User: The target is aminoacyl-tRNA hydrolase, with this sequence: MRRLFIIRKDLNLHAGKLAAMVGHCAEGYWLNLFKFFASIGCAKDNEFTTLPVETEDDPDYWMRYRHPLVAAAAKEAHDKGEKYFLFPEEEPRKTVSLALEIPKDIWFEYINDIFTKTICEAKNLNHLMKVVDIAKELGLNEGVDYGFIDDVCKTDLTPEFTDENGVGRCRVGIWFKPLPDEISHKLSKKYQLYKD

The starting minibinder is: GSEEKNLSDEQIDDVLNFARMMGAKRATLEVDGKIYHIDLEKPEAREILKKFPAPNEDSHVYIYTGERGDKIILTIEVQFPEEN

The two are predicted to dock like this:
């Protein structure tokens, strides 16, 4: 897994500005996770609990939380770096559930691990925008799987277009979500690593 | 109050956007003992997700993970009080 960024070389961006832009885009994945939890009410009167992944020797289930004392015990174990399980409720409750099937490598790269960020250069805006055709062929969607880095041109850059709020912008690059290395290589095949 | 409320359109949008960000293409909804298998890439997914009761101040929401093959199963569970 890696995150790909493609940045225009013709703009001669300073390293500090480049690093700040990449850092800001890298945080967006966590913000979406928190927004999702907030939207379903997880932050109201409920505790957020992070559960360890069981080893492959265990049954193909995760313990389902049913009782507040079990959640408190799980939180205490988590805070100590110990493994823990949710235990079934002793008494029946009306339960509804939504289960999402998330690729294991995406989940673990974001939750537990540091992942590689690859910064490539594009010669100019036209070369930058060619990667969008490749992204569409791979079934990637704008705003979710990738997006543009449209800088507010206050000091260093000349505006190239005006956004919907009347602000002059310069498209300096494209960010991608974490993707399998094979997919990232298909996107980056015609783009070299960014060089000073 | 007394109104039964399911997920709003905005909440459903957040579910679908999160699922897409995480690369989830399939989901399973269990409501009232019925199991719905969801293709998150199809427009019918929205109509199925509308069956999900929205948490309220009396419900408990739990989020947990499990492993199945090459997938993490991220489960959002809402427990409502039993009716007296």
């Amino acid at each position: 897994m890696r995150r790909l960024f493609i940045i225009r070389k013709d703009l001669n961006l300073h390293a500090g500005k480049l690093a700040a832009m990449v850092g800001h885009c890298a945080e967006g994945y966590w913000l979406n996770l928190f927004k999702f939890f907030a939207s379903i009410g997880c932050a109201k009167d409920n505790e957020f609990t992070t559960l360890p992944v069981e080893t492959e020797d265990d049954p193909d289930y995760w313990m389902r939380y049913r009782h507040p004392l079990v959640a408190a015990a799980a939180k205490e174990a988590h805070d100590k770096g110990e493994k823990y399980f949710l235990f079934p409720e002793e008494e029946p409750r009306k339960t509804v559930s939504l289960a999402l099937e998330i690729p294991k490598d995406i989940w673990f790269e974001y939750i537990n691990d540091i992942f590689t960020k690859t910064i490539c250069e594009a010669k100019n805006l036209n070369h930058l925008m060619k990667v969008v055709d490749i992204a569409k062929e791979l079934g990637l969607n704008e705003g979710v799987d990738y997006g543009f880095i449209d800088d507010v041109c206050k000091t260093d850059l000349t505006p190239e277009f005006t956004d919907e709020n009347g602000v002059g912008r310069c498209r300096v690059g494209i960010w991608f979500k974490p993707l399998p290395d094979e997919i990232s290589h298909k996107l980056s095949k015609k783009y070299q690593l960014y060089k000073d | 109050g007394s109104e039964e409320k399911n997920l709003s359109d905005e909440q459903i949008d957040d579910v679908l956007n999160f699922a897409r960000m995480m690369g989830a293409k399939r989901a399973t909804l269990e409501v009232d003992g019925k199991i719905y298998h969801i293709d998150l890439e199809k427009p019918e997914a929205r109509e199925i997700l509308k069956k999900f009761p929205a948490p309220n101040e009396d419900s408990h929401v739990y989020i947990y993970t499990g492993e199945r093959g090459d997938k993490i199963i991220l489960t959002i569970e809402v427990q409502f009080p039993e009716e007296n």

Every structure and binding effect discussed here is computed rather than measured.

Does Arg26→Ser + Glu67→Asp hurt binding?

Model: No, predicted binding is essentially unchanged, so neither change is kept. Binder position 26 hydrogen-bonds to target Glu101 backbone to backbone, which serine does as well as arginine. The binder's Asp67 is shorter than glutamate but preserves the salt bridge to target Lys104.

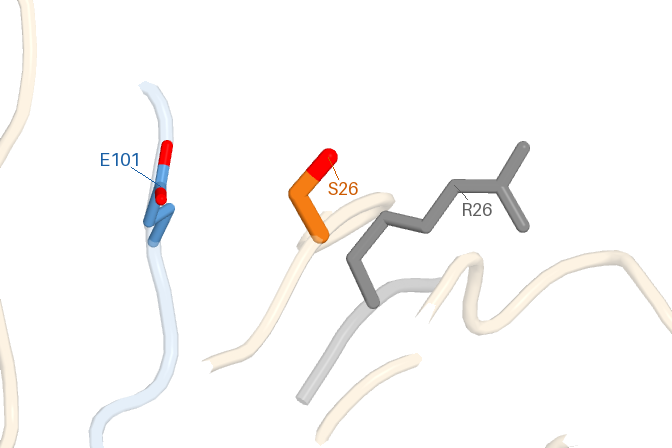
Arg26→Ser beside target Glu101, with the old side chain gray, the new one orange and target residues blue. In every panel, a dashed line is a polar contact in that particular model; the text goes by what most predictions agree on, which may be fewer bonds.

User: What's the verdict on Phe18→Tyr + Lys71→Ser?

Model: Indifferent: no real change is predicted, and the working design stays. In the binder's first helix, Tyr18 meets the same hydrophobic target residues as phenylalanine: Leu33, Phe36 and Leu100. Binder position 71, in the fourth strand, only grazes the target with either side chain.

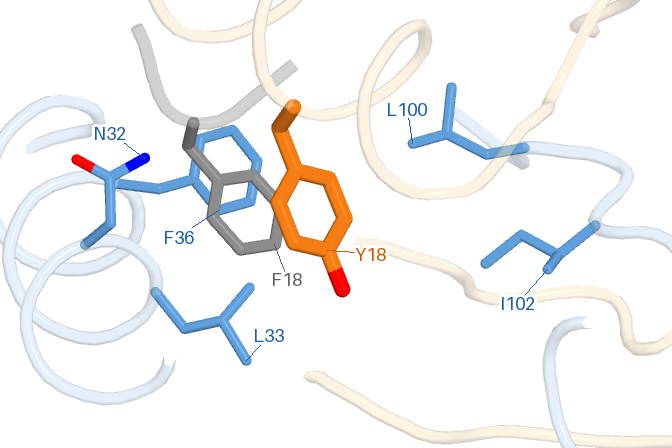
Phe18→Tyr with target Leu33, Phe36 and Leu100.

User: Is the Met22→Leu + Glu30→Arg candidate a stronger binder than the working design?

Model: No, it is predicted to be equivalent and is set aside. The binder's Leu22 keeps target Ile102 and trades Trp107 for Tyr110, one aromatic neighbor for another. Binder position 30 pairs with target Ser97 through the backbone, which may explain why reversing its charge is tolerated.

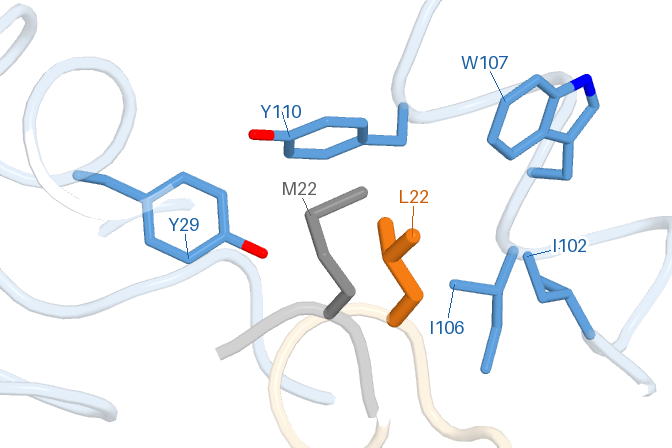
Met22→Leu near target Ile102, Trp107 and Tyr110.

User: Could you check whether Val61→Tyr + Leu74→Phe makes a better binder?

Model: The two designs are on par in the predictions, so these changes are dropped. Binder position 61 leaves target Asn46 for Ile40 and Gly41, hydrogen-bonding to the Ile40 backbone. The binder's Phe74 retains leucine's contacts and adds side-chain contact with target Phe37 and Leu100. There seems to be room for larger rings, but no net reward.

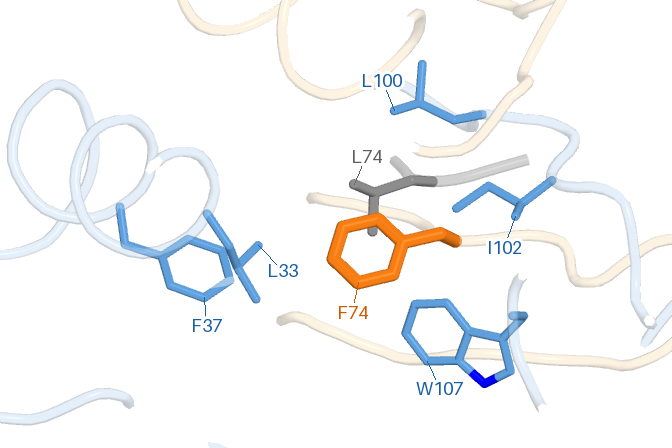
Leu74→Phe among target Phe37, Leu100, Ile102 and Trp107.

User: If we introduce Pro53→Leu + Arg68→Gln, should we expect an improvement?

Model: No, expect a decline, and the working design stands. The candidate cannot be placed reliably on the target, so its contacts are unknown. The binder's Pro53 rests against target Val96, while its Arg68 has no consistent partner. Losing proline's rigidity could unsettle that loop, but either change might be responsible.

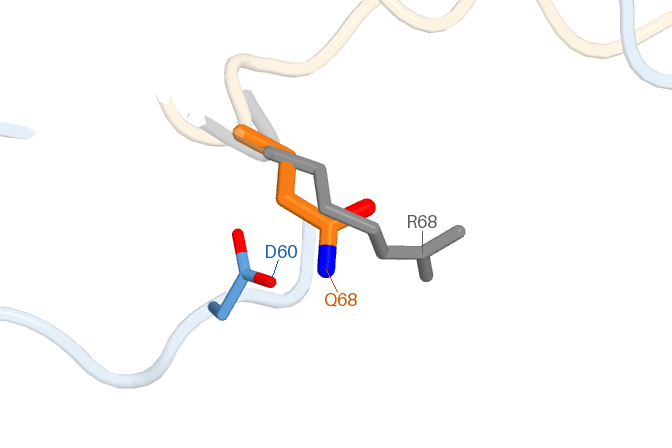
Arg68→Gln near target Asp60, with the candidate laid onto the earlier design's pose.

User: Will the target be bound less tightly after Glu30→Phe + Glu67→Asn?

Model: No, about equally tightly in the model, and neither is adopted. The binder's Phe30 keeps the backbone pairing with target Ser97. Its Asn67 gives up the salt bridge but still touches target Lys104, and now Glu54 too, suggesting that the charge pair is dispensable.

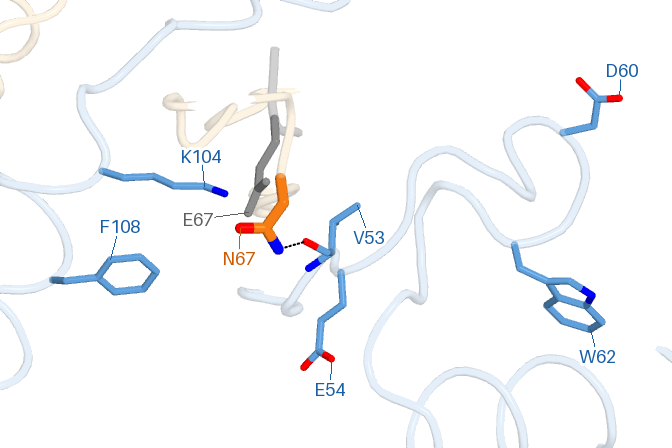
Glu67→Asn with target Glu54 and Lys104.

User: Does Asp70→Thr + Ile76→Glu hurt binding?

Model: Yes, predicted binding is far worse, and the candidate is rejected. No trustworthy bound arrangement emerges. In the working design, binder Asp70 pairs backbones with target Lys104, while binder Ile76 pairs with target Leu98 and leans on Phe36. Burying a charge in that oily environment is a plausible cause, though the loop change at 70 could contribute.

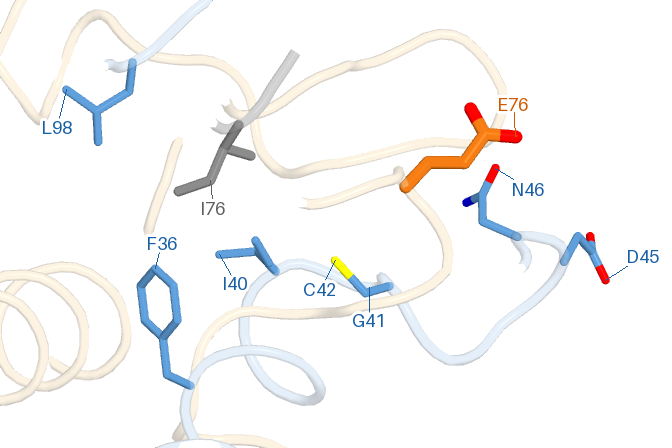
Ile76→Glu near target Phe36, Ile40 and Leu98, with the candidate laid onto the earlier design's pose.

User: What's the verdict on Gly23→Tyr + Lys71→Leu?

Model: Favorable: binding is predicted to be stronger, and this becomes the working design. The binder's Gly23, in a loop, hardly reaches the target. Tyrosine there lies against target Met1, Pro103, Ile106 and Lys177 and hydrogen-bonds to the Pro178 backbone. Binder Leu71 also settles against target Glu101, which lysine only brushes. Filling the space at 23 looks like the larger contribution, but the changes arrive together.

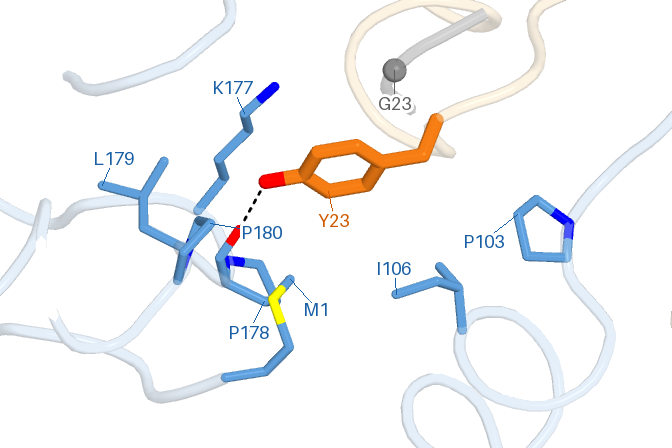
Gly23→Tyr with target Met1, Pro103, Ile106, Lys177 and Pro178.

User: Is Ile76→Val + Glu77→Leu stronger than this new working design?

Model: No, it comes out equivalent in the prediction and is not kept. The binder's Val76 holds on to target Phe36 and the Leu98 backbone and also touches Ile40, so a smaller hydrophobic residue appears acceptable. Binder Leu77 loses most of glutamate's contact with target Thr95.

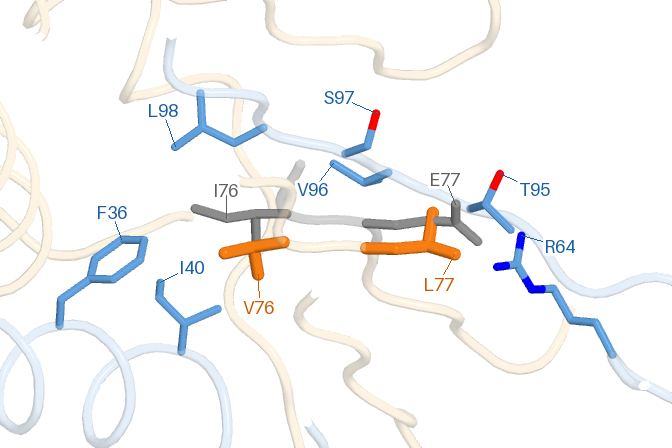
Ile76→Val + Glu77→Leu near target Phe36, Ile40, Thr95 and Leu98.

User: Could you check whether Arg26→Tyr + Phe52→Tyr makes a better binder?

Model: It is predicted to be on par, so the working design remains. Binder position 26 keeps its contacts with target Glu101. The binder's Tyr52 covers target Val96 and Leu98 just as phenylalanine does, and its hydroxyl finds no target partner.

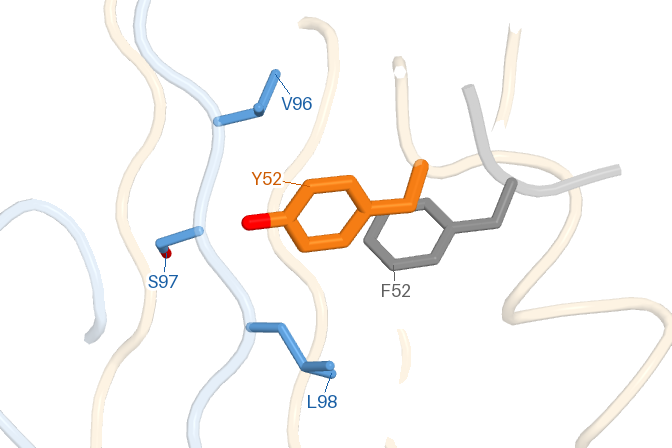
Phe52→Tyr beside target Val96, Ser97 and Leu98.

User: Should we expect an improvement from Phe80→Trp + Glu82→Asn?

Model: No, expect no meaningful change, and both are left out. Binder Trp80 keeps the backbone pairing with target Lys94, extends it to Arg93, and lays its ring against both and Val96. Binder Asn82 exchanges contact with target Pro92 and Arg93 for a hydrogen bond to the Glu91 backbone. Gains and losses may cancel.

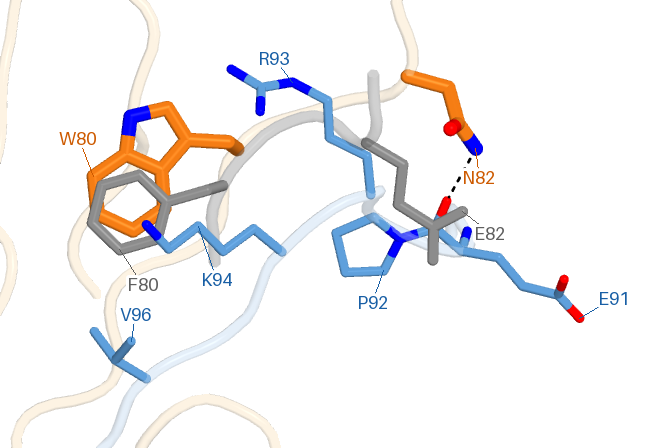
Phe80→Trp + Glu82→Asn along target Glu91, Pro92, Arg93, Lys94 and Val96.

User: Will the target be bound less tightly after Gln11→Tyr + Phe80→Ile?

Model: No, more tightly according to the model, and both enter the working design. In the binder's first helix, Gln11 hydrogen-bonds to the backbone of target Ser39, whereas tyrosine rests against Ser39 and Ile40. Binder Ile80 keeps the pairing with target Lys94, and its neighbors Gln79 and Pro81 gain contacts with target Arg93. Better coverage of Ile40 could help, as could isoleucine's preference for strands, but their effects cannot be separated.

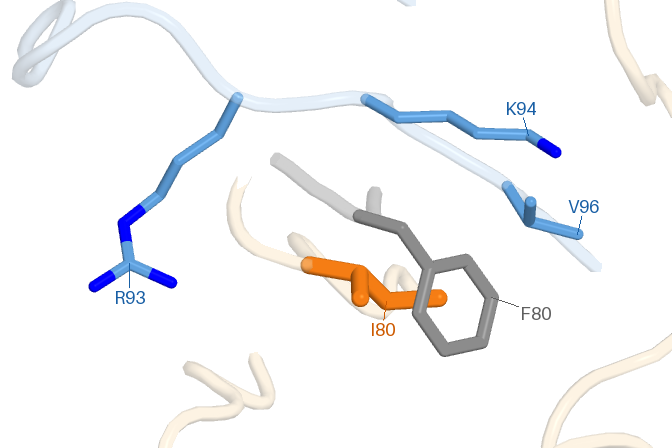
Phe80→Ile near target Arg93, Lys94 and Val96.

User: Does Tyr23→Glu + His60→Lys hurt binding?

Model: Yes, predicted binding weakens, so the working design is retained. Binder Glu23 forms a salt bridge with target Lys177 but loses Met1 and the hydrogen bond to Pro178. Binder Lys60 replaces histidine's hydrogen bonds to target Glu90 and Arg93 with a salt bridge to Glu90, while bringing positive charge close to Arg93. Either the lost ring at 23 or that repulsion could outweigh the new charge pairs.

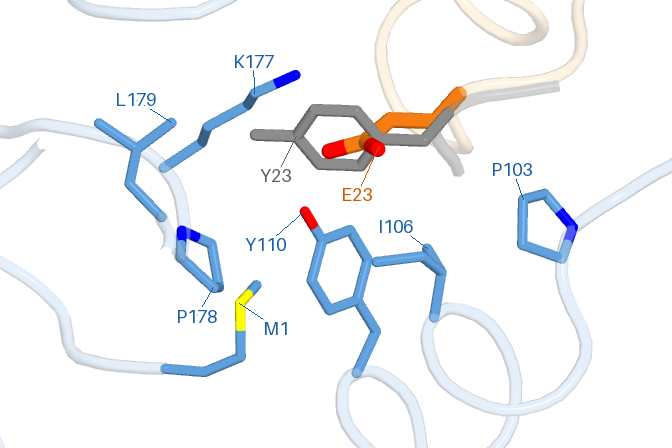
Tyr23→Glu with target Met1, Pro103, Ile106, Lys177 and Pro178.

User: What's the verdict on Phe18→Val + Glu67→Ile?

Model: Favorable: stronger binding is predicted, and both are carried forward. Binder Val18 keeps target Leu33, Phe36 and Phe37 and trades Leu100 for Ile40. Binder Tyr11 and Val15 also make new contacts with that isoleucine, as though the smaller side chain lets the helix reseat. Binder Ile67 gives up the salt bridge and lies against target Lys104 and Phe108, which may suit a nonpolar residue better than the polar ones tried. Neither change can claim the gain alone.

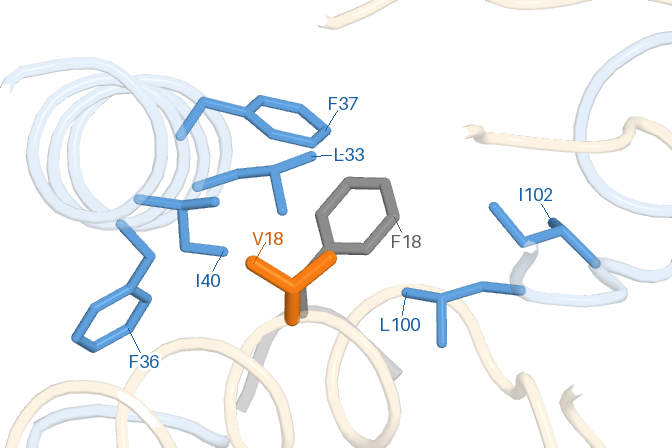
Phe18→Val among target Leu33, Phe36, Phe37, Ile40 and Leu100.

User: Is Arg26→Leu + Val78→Ile stronger than the working design?

Model: No, the predictions make them equivalent, and neither change stays. Binder Leu26 adds side-chain contact with target Glu101, and binder Ile78 still pairs with target Val96. Both positions keep their backbone hydrogen bonds, which seem to matter more than these side chains.

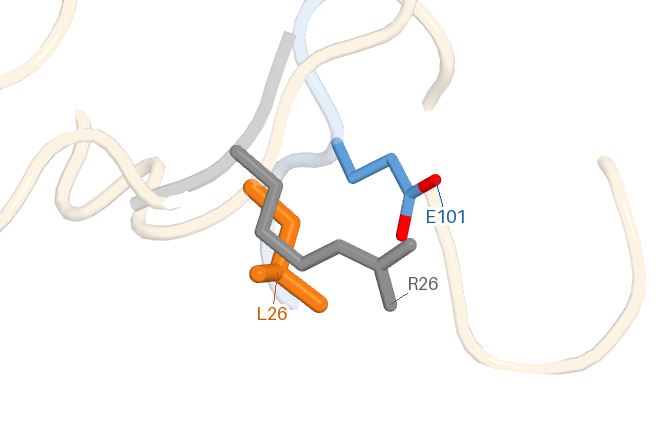
Arg26→Leu beside target Glu101.

User: Could you check whether Tyr11→Trp + Tyr23→Glu makes a better binder?

Model: It is predicted to be a poorer binder and is discarded. Binder Trp11 reproduces tyrosine's contact and hydrogen bond with target Ile40. Binder Glu23 again gains the salt bridge to target Lys177 while losing Met1 and Pro178. Since both candidates carrying Glu23 decline, losing that tyrosine is the likeliest explanation, though it is never changed alone.

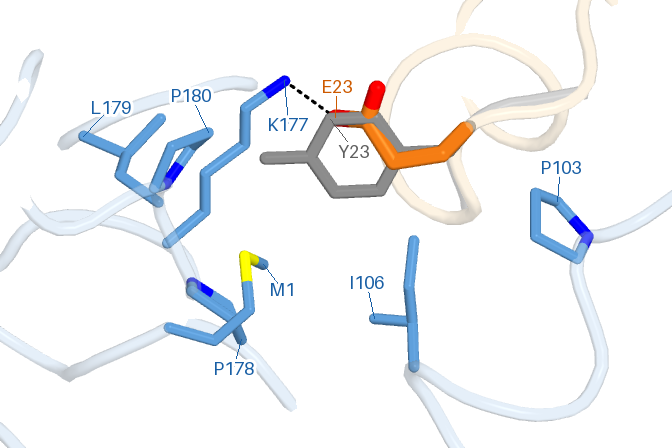
Tyr23→Glu near target Met1, Pro103, Ile106, Lys177 and Pro178.

User: Which design is best overall?

Model: The one carrying Gln11→Tyr + Phe18→Val + Gly23→Tyr + Glu67→Ile + Lys71→Leu + Phe80→Ile. It is predicted to bind far better than the starting design, with a confidently modelled interface. Its sequence is: GSEEKNLSDEYIDDVLNVARMMYAKRATLEVDGKIYHIDLEKPEAREILKKFPAPNEDSHVYIYTGIRGDLIILTIEVQIPEEN

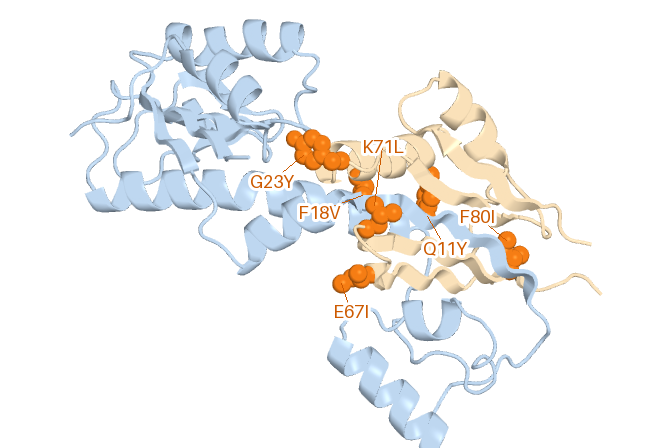
The final complex, with the target pale blue, the binder pale orange and side chains that differ from the start as orange spheres.

User: What does this target want from a binder?

Model: The predictions favor backbone pairing along both sides of the target strand from Arg93 to Pro103, supported by hydrophobic contact. Binder positions 26, 28 and 30 follow one side, and 72, 74, 76, 78 and 80 the other. Side chains at 26 and 30 can vary widely, while 74 and 76 do well with nonpolar ones.

On the target's helical surface around Leu33, Phe36, Phe37 and Ile40, they favor an aromatic residue at binder position 11, a compact valine at 18, and hydrophobic residues at 21 and 22. Tyrosine suits binder position 23, offering both a ring and a hydrogen bond near target Pro103, Ile106 and Pro178. Aliphatic residues at binder positions 67, 71 and 80 also accompany predicted gains, though every gain comes from paired changes.

The predictions argue against glutamate at binder position 23 or 76, and suggest caution with replacing the binder's Pro53, His60, Arg68 or Asp70, each altered only in a candidate that declines. A new salt bridge or a bigger ring is no guarantee of better predicted binding.